The target is the HTH-type transcriptional regulator ImmR from Eubacteriales.

Target sequence: MSKEEIASRLRAAREKAGYKQEDIANILGVTPQKVSSFETGRTRVDVDTLVTLCKLYNVDANDIMGIAPPEKNPLDRLITVYTRSRKNLSQEEKMRLARIILSDDDDEE

Starting nanobody, numbered sequentially along the chain: QVQLVESGGGLVQVGGSLRLSCVVSGSPFAGGITGWYRQAPGKRREMVADIFPRGNTDYAGSVKGRFTISRDNAKKTSYLQMNNVKPEDTGVYYCRLLFRGTYWGQGTQVTVSS

In silico complex, binder last:
Amino acid sequence: MSKEEIASRLRAAREKAGYKQEDIANILGVTPQKVSSFETGRTRVDVDTLVTLCKLYNVDANDIMGIAPPEKNPLDRLITVYTRSRKNLSQEEKMRLARIILSDDDDEE
Amino acid sequence: QVQLVESGGGLVQVGGSLRLSCVVSGSPFAGGITGWYRQAPGKRREMVADIFPRGNTDYAGSVKGRFTISRDNAKKTSYLQMNNVKPEDTGVYYCRLLFRGTYWGQGTQVTVSS
Repeated sequence: MSKEEIASRLRAAREKAGYKQEDIANILGVTPQKVSSFETGRTRVDVDTLVTLCKLYNVDANDIMGIAPPEKNPLDRLITVYTRSRKNLSQEEKMRLARIILSDDDDEE
Repeated sequence: QVQLVESGGGLVQVGGSLRLSCVVSGSPFAGGITGWYRQAPGKRREMVADIFPRGNTDYAGSVKGRFTISRDNAKKTSYLQMNNVKPEDTGVYYCRLLFRGTYWGQGTQVTVSS
């Protein structure tokens, strides 16, 4: 997921939770411009700040980062990831994925 | 300037209950995140519970179902209700406020005895 998409999801989550940017700035002890920069993607959000924001907005950090929740069927999750990424996978990367799929779960590979 | 004063600590028997209070002065309080942290001897300070401005809460797994955090914004006070306490709950309990900075109280001792 792109940096801009994460930032846009943070803005949407703030708005849905009913906070102004000024409210978040006051809580975090930063300027409103800093909060705005998180929501445009100009500034990276560190992990501690991201966790705090997700708890404030009552949202799952996985949803903000675009990580799908665990599926009941792990195969569906693998298909989703592969379908989104297949154009960018090298031959070597495809072979590594195939090896993982064919190996026993007890292997450390 | 900003002061956090904990009270309600002391000795409590295993399975018993205790209520901690934290009164805040020098801050609006209502717009911030407030919570309780604890530190046992030889361990790092750990989060126990947080309560957010909109009233949602977050608990450490070890206290979930036994402890309840609440706040009274008019009195600028947070409360930690500790029920069914266990020996591992022994430690110094600190009130925390996150609003234009991070502020800590001096801590109150909770000792769980058999």

All structures and effects on binding described here are computational predictions, not measurements.

The first candidate carries F52Q in CDR2 of the binder, and its predicted binding is weaker than that of the starting design, the initial baseline. F52 lies against target K55 and L56, whereas glutamine reaches only K55. Other polar contacts shift, including a new salt bridge from binder D50 to target K55, but apparently do not make up for the lost hydrophobic contact.

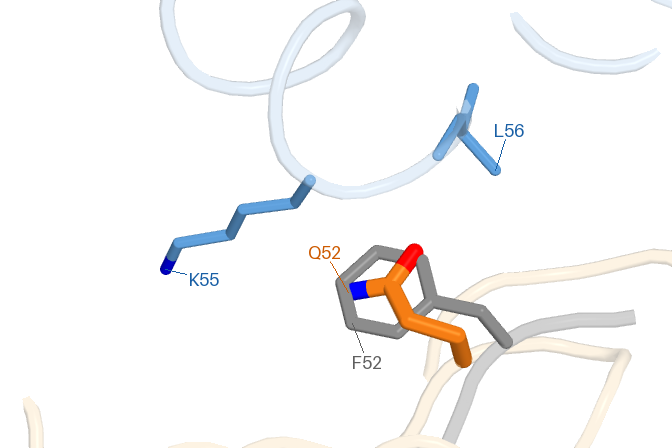
F52Q beside target K55 and L56, with the old side chain in gray, the new one in orange and target residues in blue. Here and below, any dashes link polar atoms that lie close in one sampled model; the text counts only contacts that most of the models share.

N56E, also in CDR2, is predicted to destabilize the complex greatly. The asparagine hydrogen-bonds to the backbone of target K55; glutamate bonds to target N58 instead, and binder L98 loses contact with target I27. Unlike an amide, a carboxylate cannot donate a hydrogen bond to a backbone carbonyl, which may contribute to the penalty.

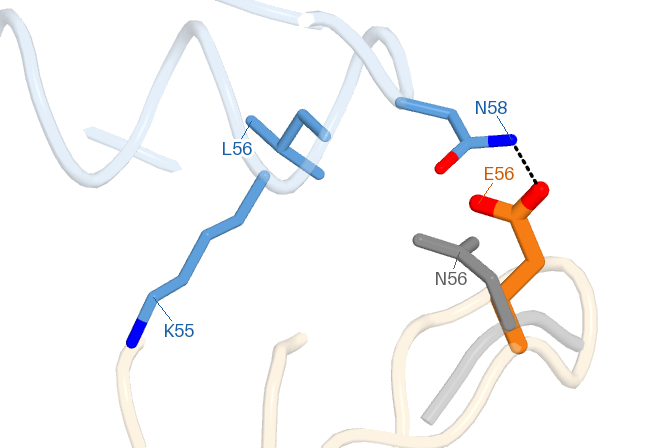
N56E with target K55, L56 and N58.

In CDR3, F99D has a strongly negative predicted effect. The phenyl ring rests on target N26 and I27, which the short, charged aspartate only grazes. Hydrogen bonds from binder R54 to target G18 and from the binder R100 side chain to target N26 also disappear.

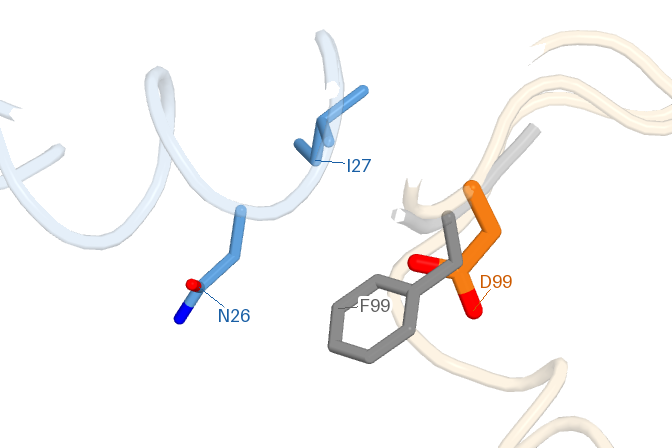
F99D with target N26 and I27.

With F99E, predicted binding is likewise much weaker. Despite its extra methylene, glutamate hardly engages target N26 and I27, and binder R100 again loses its side-chain bond to N26. This patch seems to need a broad nonpolar surface that neither acid supplies.

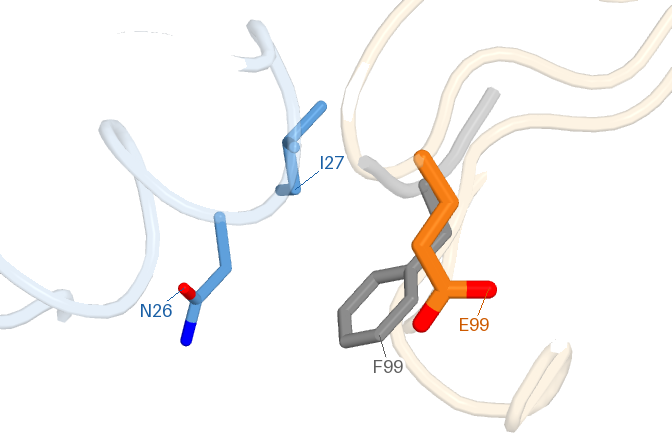
F99E beside target N26 and I27.

The CDR1 mutation I33T is expected to hurt considerably. I33 contacts target I27 and L56, both hydrophobic helix residues. The threonine variant cannot be placed reliably on the target, so its contacts are unknown, but a smaller, more polar side chain would plausibly cover this patch poorly.

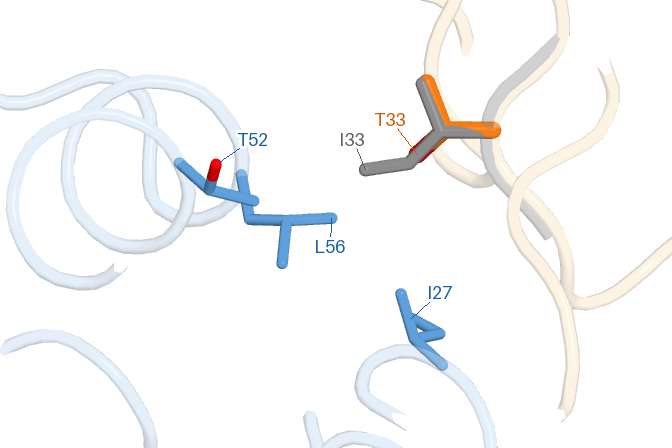
I33T laid onto the baseline pose, with target I27, T52 and L56.

The pair G32R/D58T gives far weaker predicted binding. In the baseline, binder G32 skims target I27 and binder D58 forms a salt bridge with target K55. The candidate has no dependable binding geometry. Crowding by arginine or removal of the charge pair could be responsible, and the two cannot be separated here.

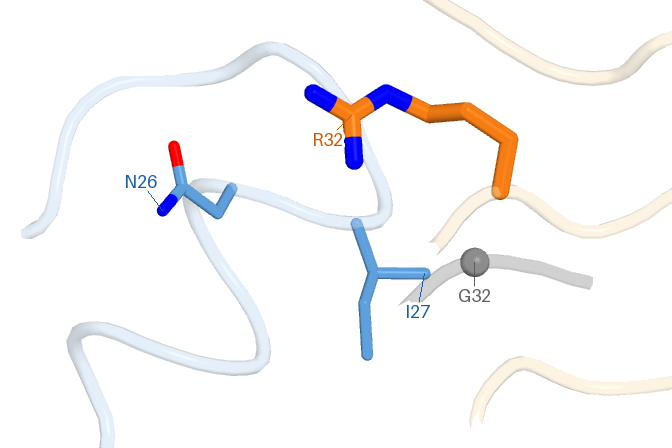
G32R with target N26 and I27.

F52I/R100L is predicted to destabilize the complex. Isoleucine preserves the contacts with target K55 and L56, while leucine keeps the backbone hydrogen bond to target N26 but cannot make arginine's side-chain bond. Binder D50 gains a salt bridge to target K55, but binder P53 leaves target L56 and binder N56 loses its backbone partner. Either mutation may bear the cost.

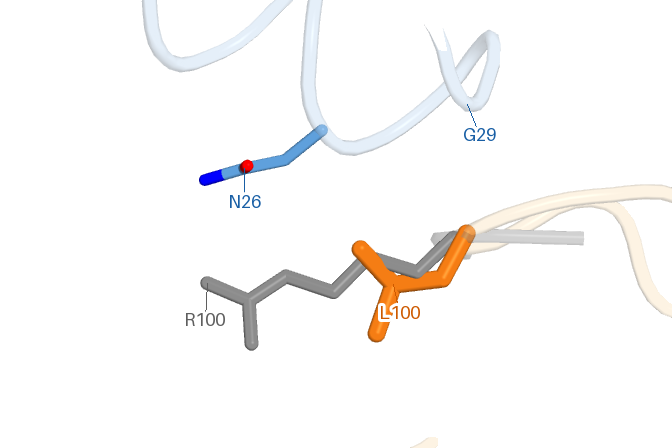
R100L with target N26 and G29.

For N56W, the predicted effect is strongly negative. Tryptophan retains the hydrogen bond to the backbone of target K55 and also leans against that residue, while binder R100 loses its side-chain bond to target N26. The local contacts do not explain so large a penalty, although both replacements of N56 suggest a preference for the compact amide.

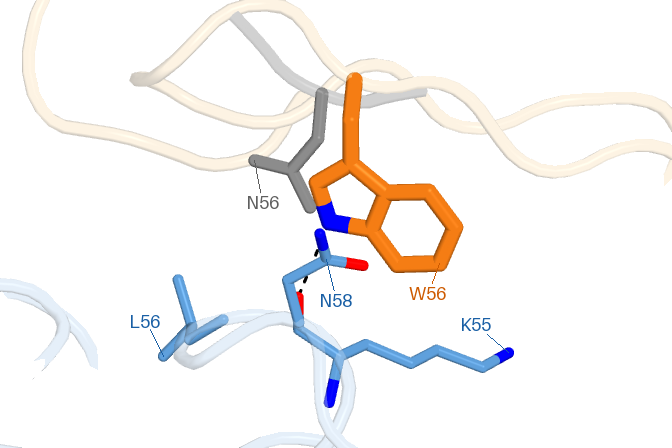
N56W beside target K55, L56 and N58.

R54S in CDR2 is expected to hurt severely. Arginine hydrogen-bonds to the backbone of target A17 and G18, where a helix gives way to a loop, and lies against target Y19. The serine variant's placement is uncertain; its side chain is probably too short to provide the same anchor.

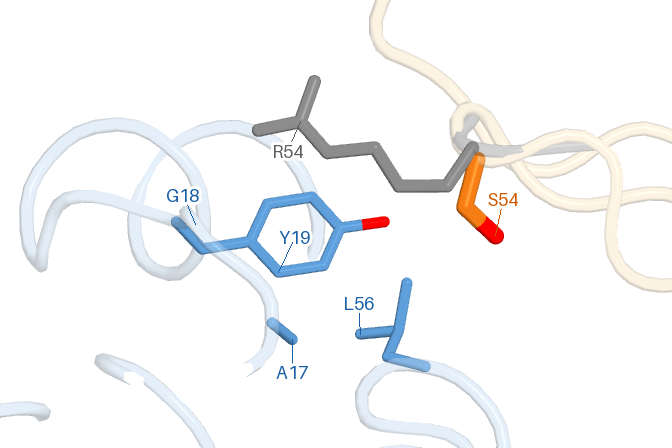
R54S superimposed on the baseline pose, with target A17, G18, Y19 and L56.

F99Y is predicted to stabilize the complex, and this candidate becomes the baseline. Tyrosine covers target N26 and I27 as phenylalanine does, preserving the aromatic face that the acids lack. Its hydroxyl may suit the polar N26, although no new contact appears at this stage to explain the gain.

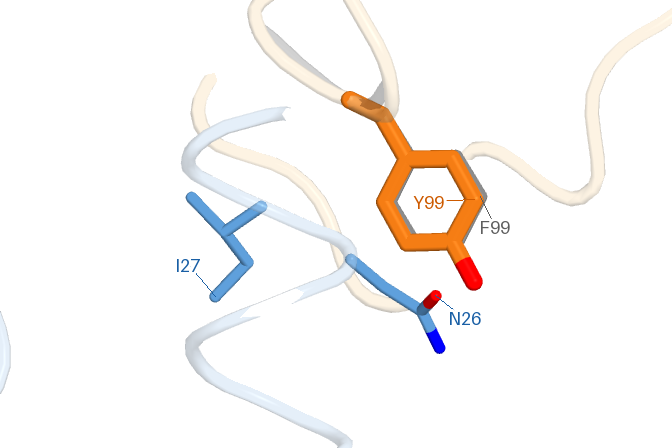
F99Y with target N26 and I27.

On this new baseline, R100T weakens predicted binding. Threonine still touches target N26 and keeps the backbone-to-backbone hydrogen bond, but the side-chain bond is gone. Polarity alone thus seems insufficient, and the side chain probably also needs the length to reach its partner.

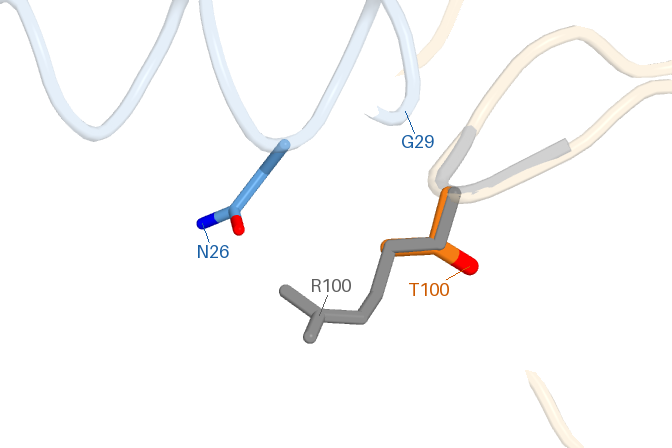
R100T with target N26 and G29.

The predicted effect of Y99L is negative. Leucine meets the same target residues as tyrosine, N26 and I27, so no lost partner accounts for the difference. A flat aromatic ring may simply cover this surface better than a branched aliphatic group.

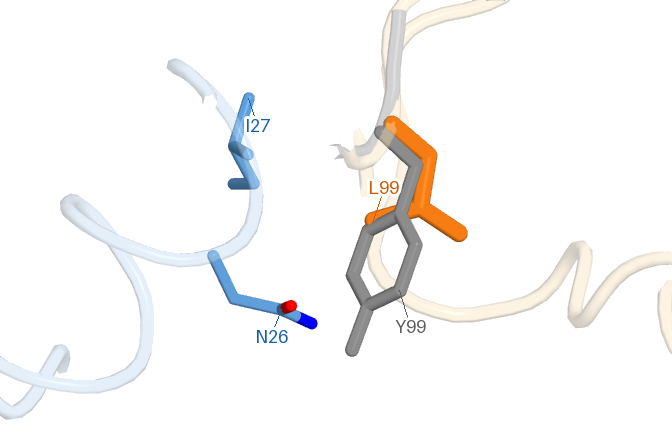
Y99L beside target N26 and I27.

P53H in CDR2 is predicted to destabilize the complex substantially. Proline sits against target L56, whereas histidine contacts and hydrogen-bonds to target Y19. Binder R100 gains a backbone bond to target I27, but binder I33 loses contact with I27, and binder Y99 with target N26. The added hydrogen bonds appear to be a poor exchange for this packing.

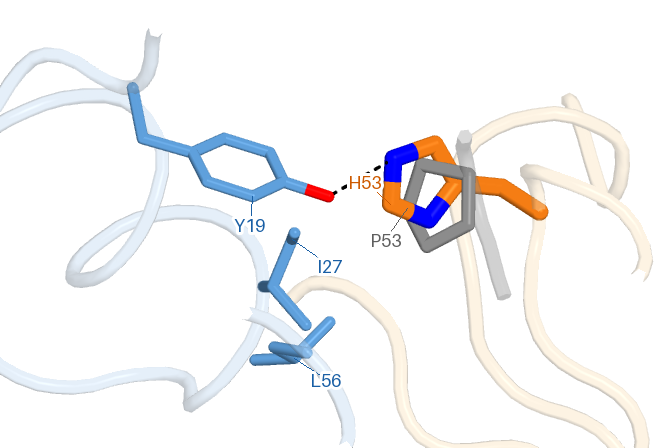
P53H with target Y19, I27 and L56.

Predicted binding is much weaker with L98W in CDR3. Leucine fits against target I27, but the larger tryptophan makes only glancing contact with I27 and L28. Although binder R100 gains a backbone bond to target I27, the rigid indole seems unable to settle into the available space.

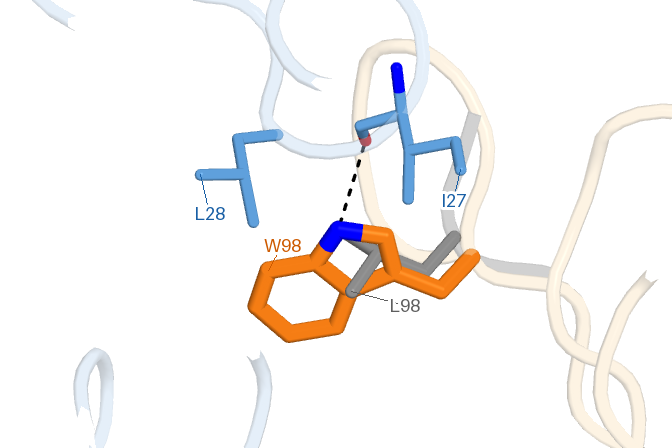
L98W with target I27 and L28.

Together, P53Y/R100H have a strongly negative predicted effect. They replace the proline that meets target L56 and the arginine that bonds to target N26, and no reliable arrangement of the complex emerges. The result agrees with earlier losses at both positions but cannot be assigned to either mutation.

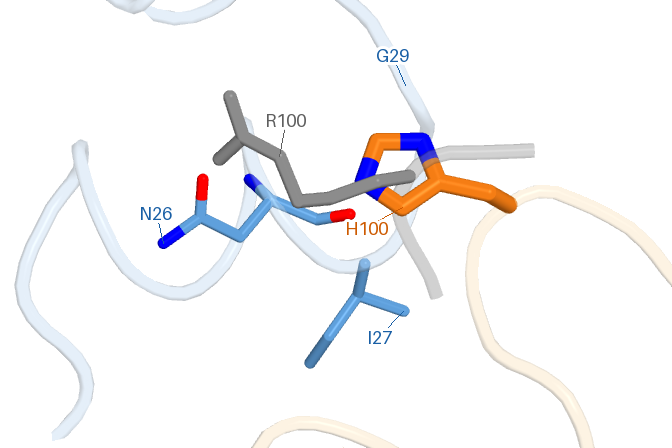
R100H with target N26, I27 and G29.

G31Y in CDR1 is expected to hurt. Glycine and tyrosine alike only brush target I27, so the contacts leave the loss unexplained. The ring may burden the loop without finding a surface to rest on.

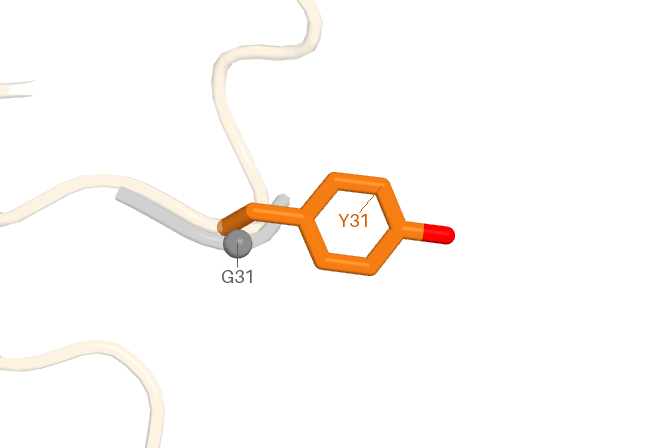
G31Y, with no target residue near enough to be drawn.

With G32A/R100Q, predicted binding is stronger, and both mutations join F99Y in the baseline. Glutamine keeps arginine's backbone and side-chain hydrogen bonds to target N26 and adds a backbone bond to target I27, while binder N56 gains contact with target N58. Alanine gives up glycine's marginal contact with I27 and has no steady partner. The amide may match N26 well, or alanine may steady CDR1, but neither mutation is tested alone.

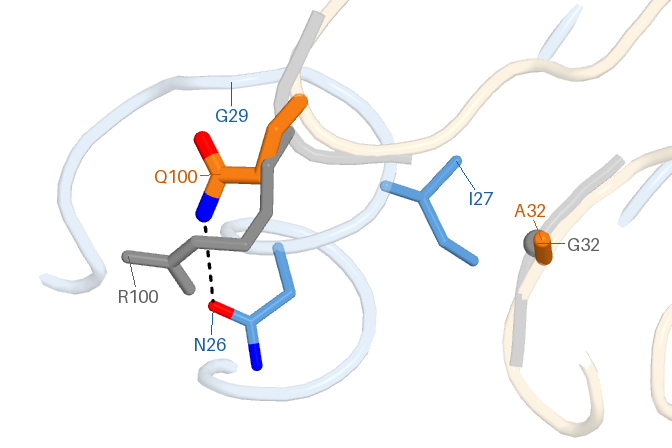
G32A/R100Q with target N26, I27 and G29.

G31M leaves predicted binding essentially unchanged and is not carried forward. Where glycine only skims target I27, the flexible methionine reaches target Y19 and D23. Binder L98 meanwhile loses its contact with I27, which may cancel the benefit.

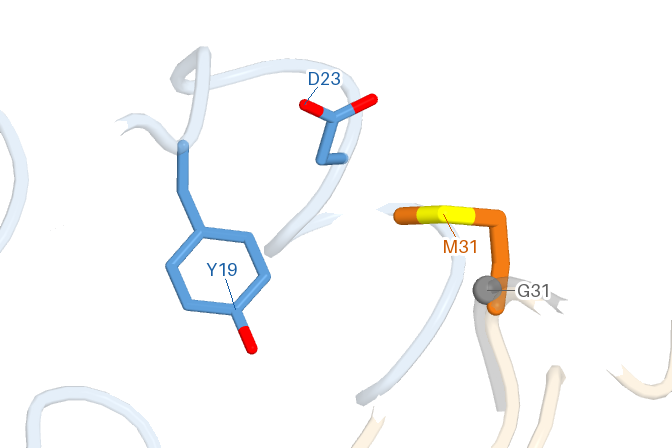
G31M with target Y19 and D23.

L98Q has a positive predicted effect and is retained. Glutamine lies against target I27 as leucine does, and binder Q100 loses its backbone bond to I27, so the contacts do not account for the gain. Unlike tryptophan, a slender, flexible side chain may maintain the fit while leaving its polar end in water.

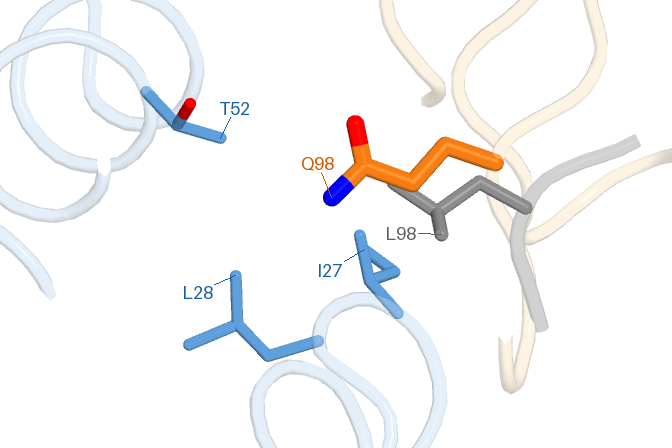
L98Q with target I27, L28 and T52.

The best design overall carries G32A/L98Q/F99Y/R100Q. Its predicted binding is much stronger than that of the starting nanobody, and its confidently modelled interface also shows a hydrogen bond from binder Y99 to target N26.

Final sequence: QVQLVESGGGLVQVGGSLRLSCVVSGSPFAGAITGWYRQAPGKRREMVADIFPRGNTDYAGSVKGRFTISRDNAKKTSYLQMNNVKPEDTGVYYCRLQYQGTYWGQGTQVTVSS

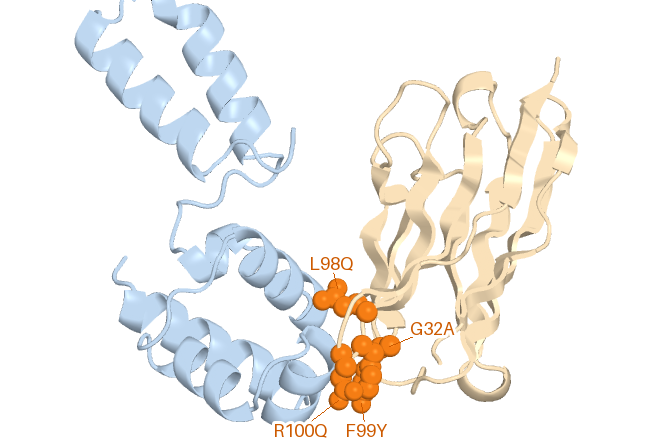
The final complex, with the target in pale blue, the binder in pale orange and the side chains of G32A/L98Q/F99Y/R100Q as orange spheres.

The predictions favor a binder that covers the hydrophobic target residues I27 and L56 and surrounds them with well-placed polar contacts. In CDR1 and CDR2, this means keeping the nonpolar I33, aromatic F52 and compact P53. It also means a long R54 to reach the backbone of target A17 and G18, and the small N56 amide for the backbone of target K55. Binder D58 supplies a salt bridge to K55, though its contribution is not isolated. In CDR3, facing target N26 and I27, the preference is for glutamine at position 98, an aromatic ring at 99, best as tyrosine, and a side chain at 100 able to hydrogen-bond to N26, with glutamine favored in combination with binder A32.

The same predictions argue against acids at binder position 99, shorter polar residues at 33 and 54, glutamate at 56, and bulky rings at 31, 53, 56 and 98. New hydrogen bonds or salt bridges appear in several candidates that are expected to bind more weakly, so an added contact is a poor guide by itself. The changes predicted to help preserve the existing packing and adjust the polar groups around it.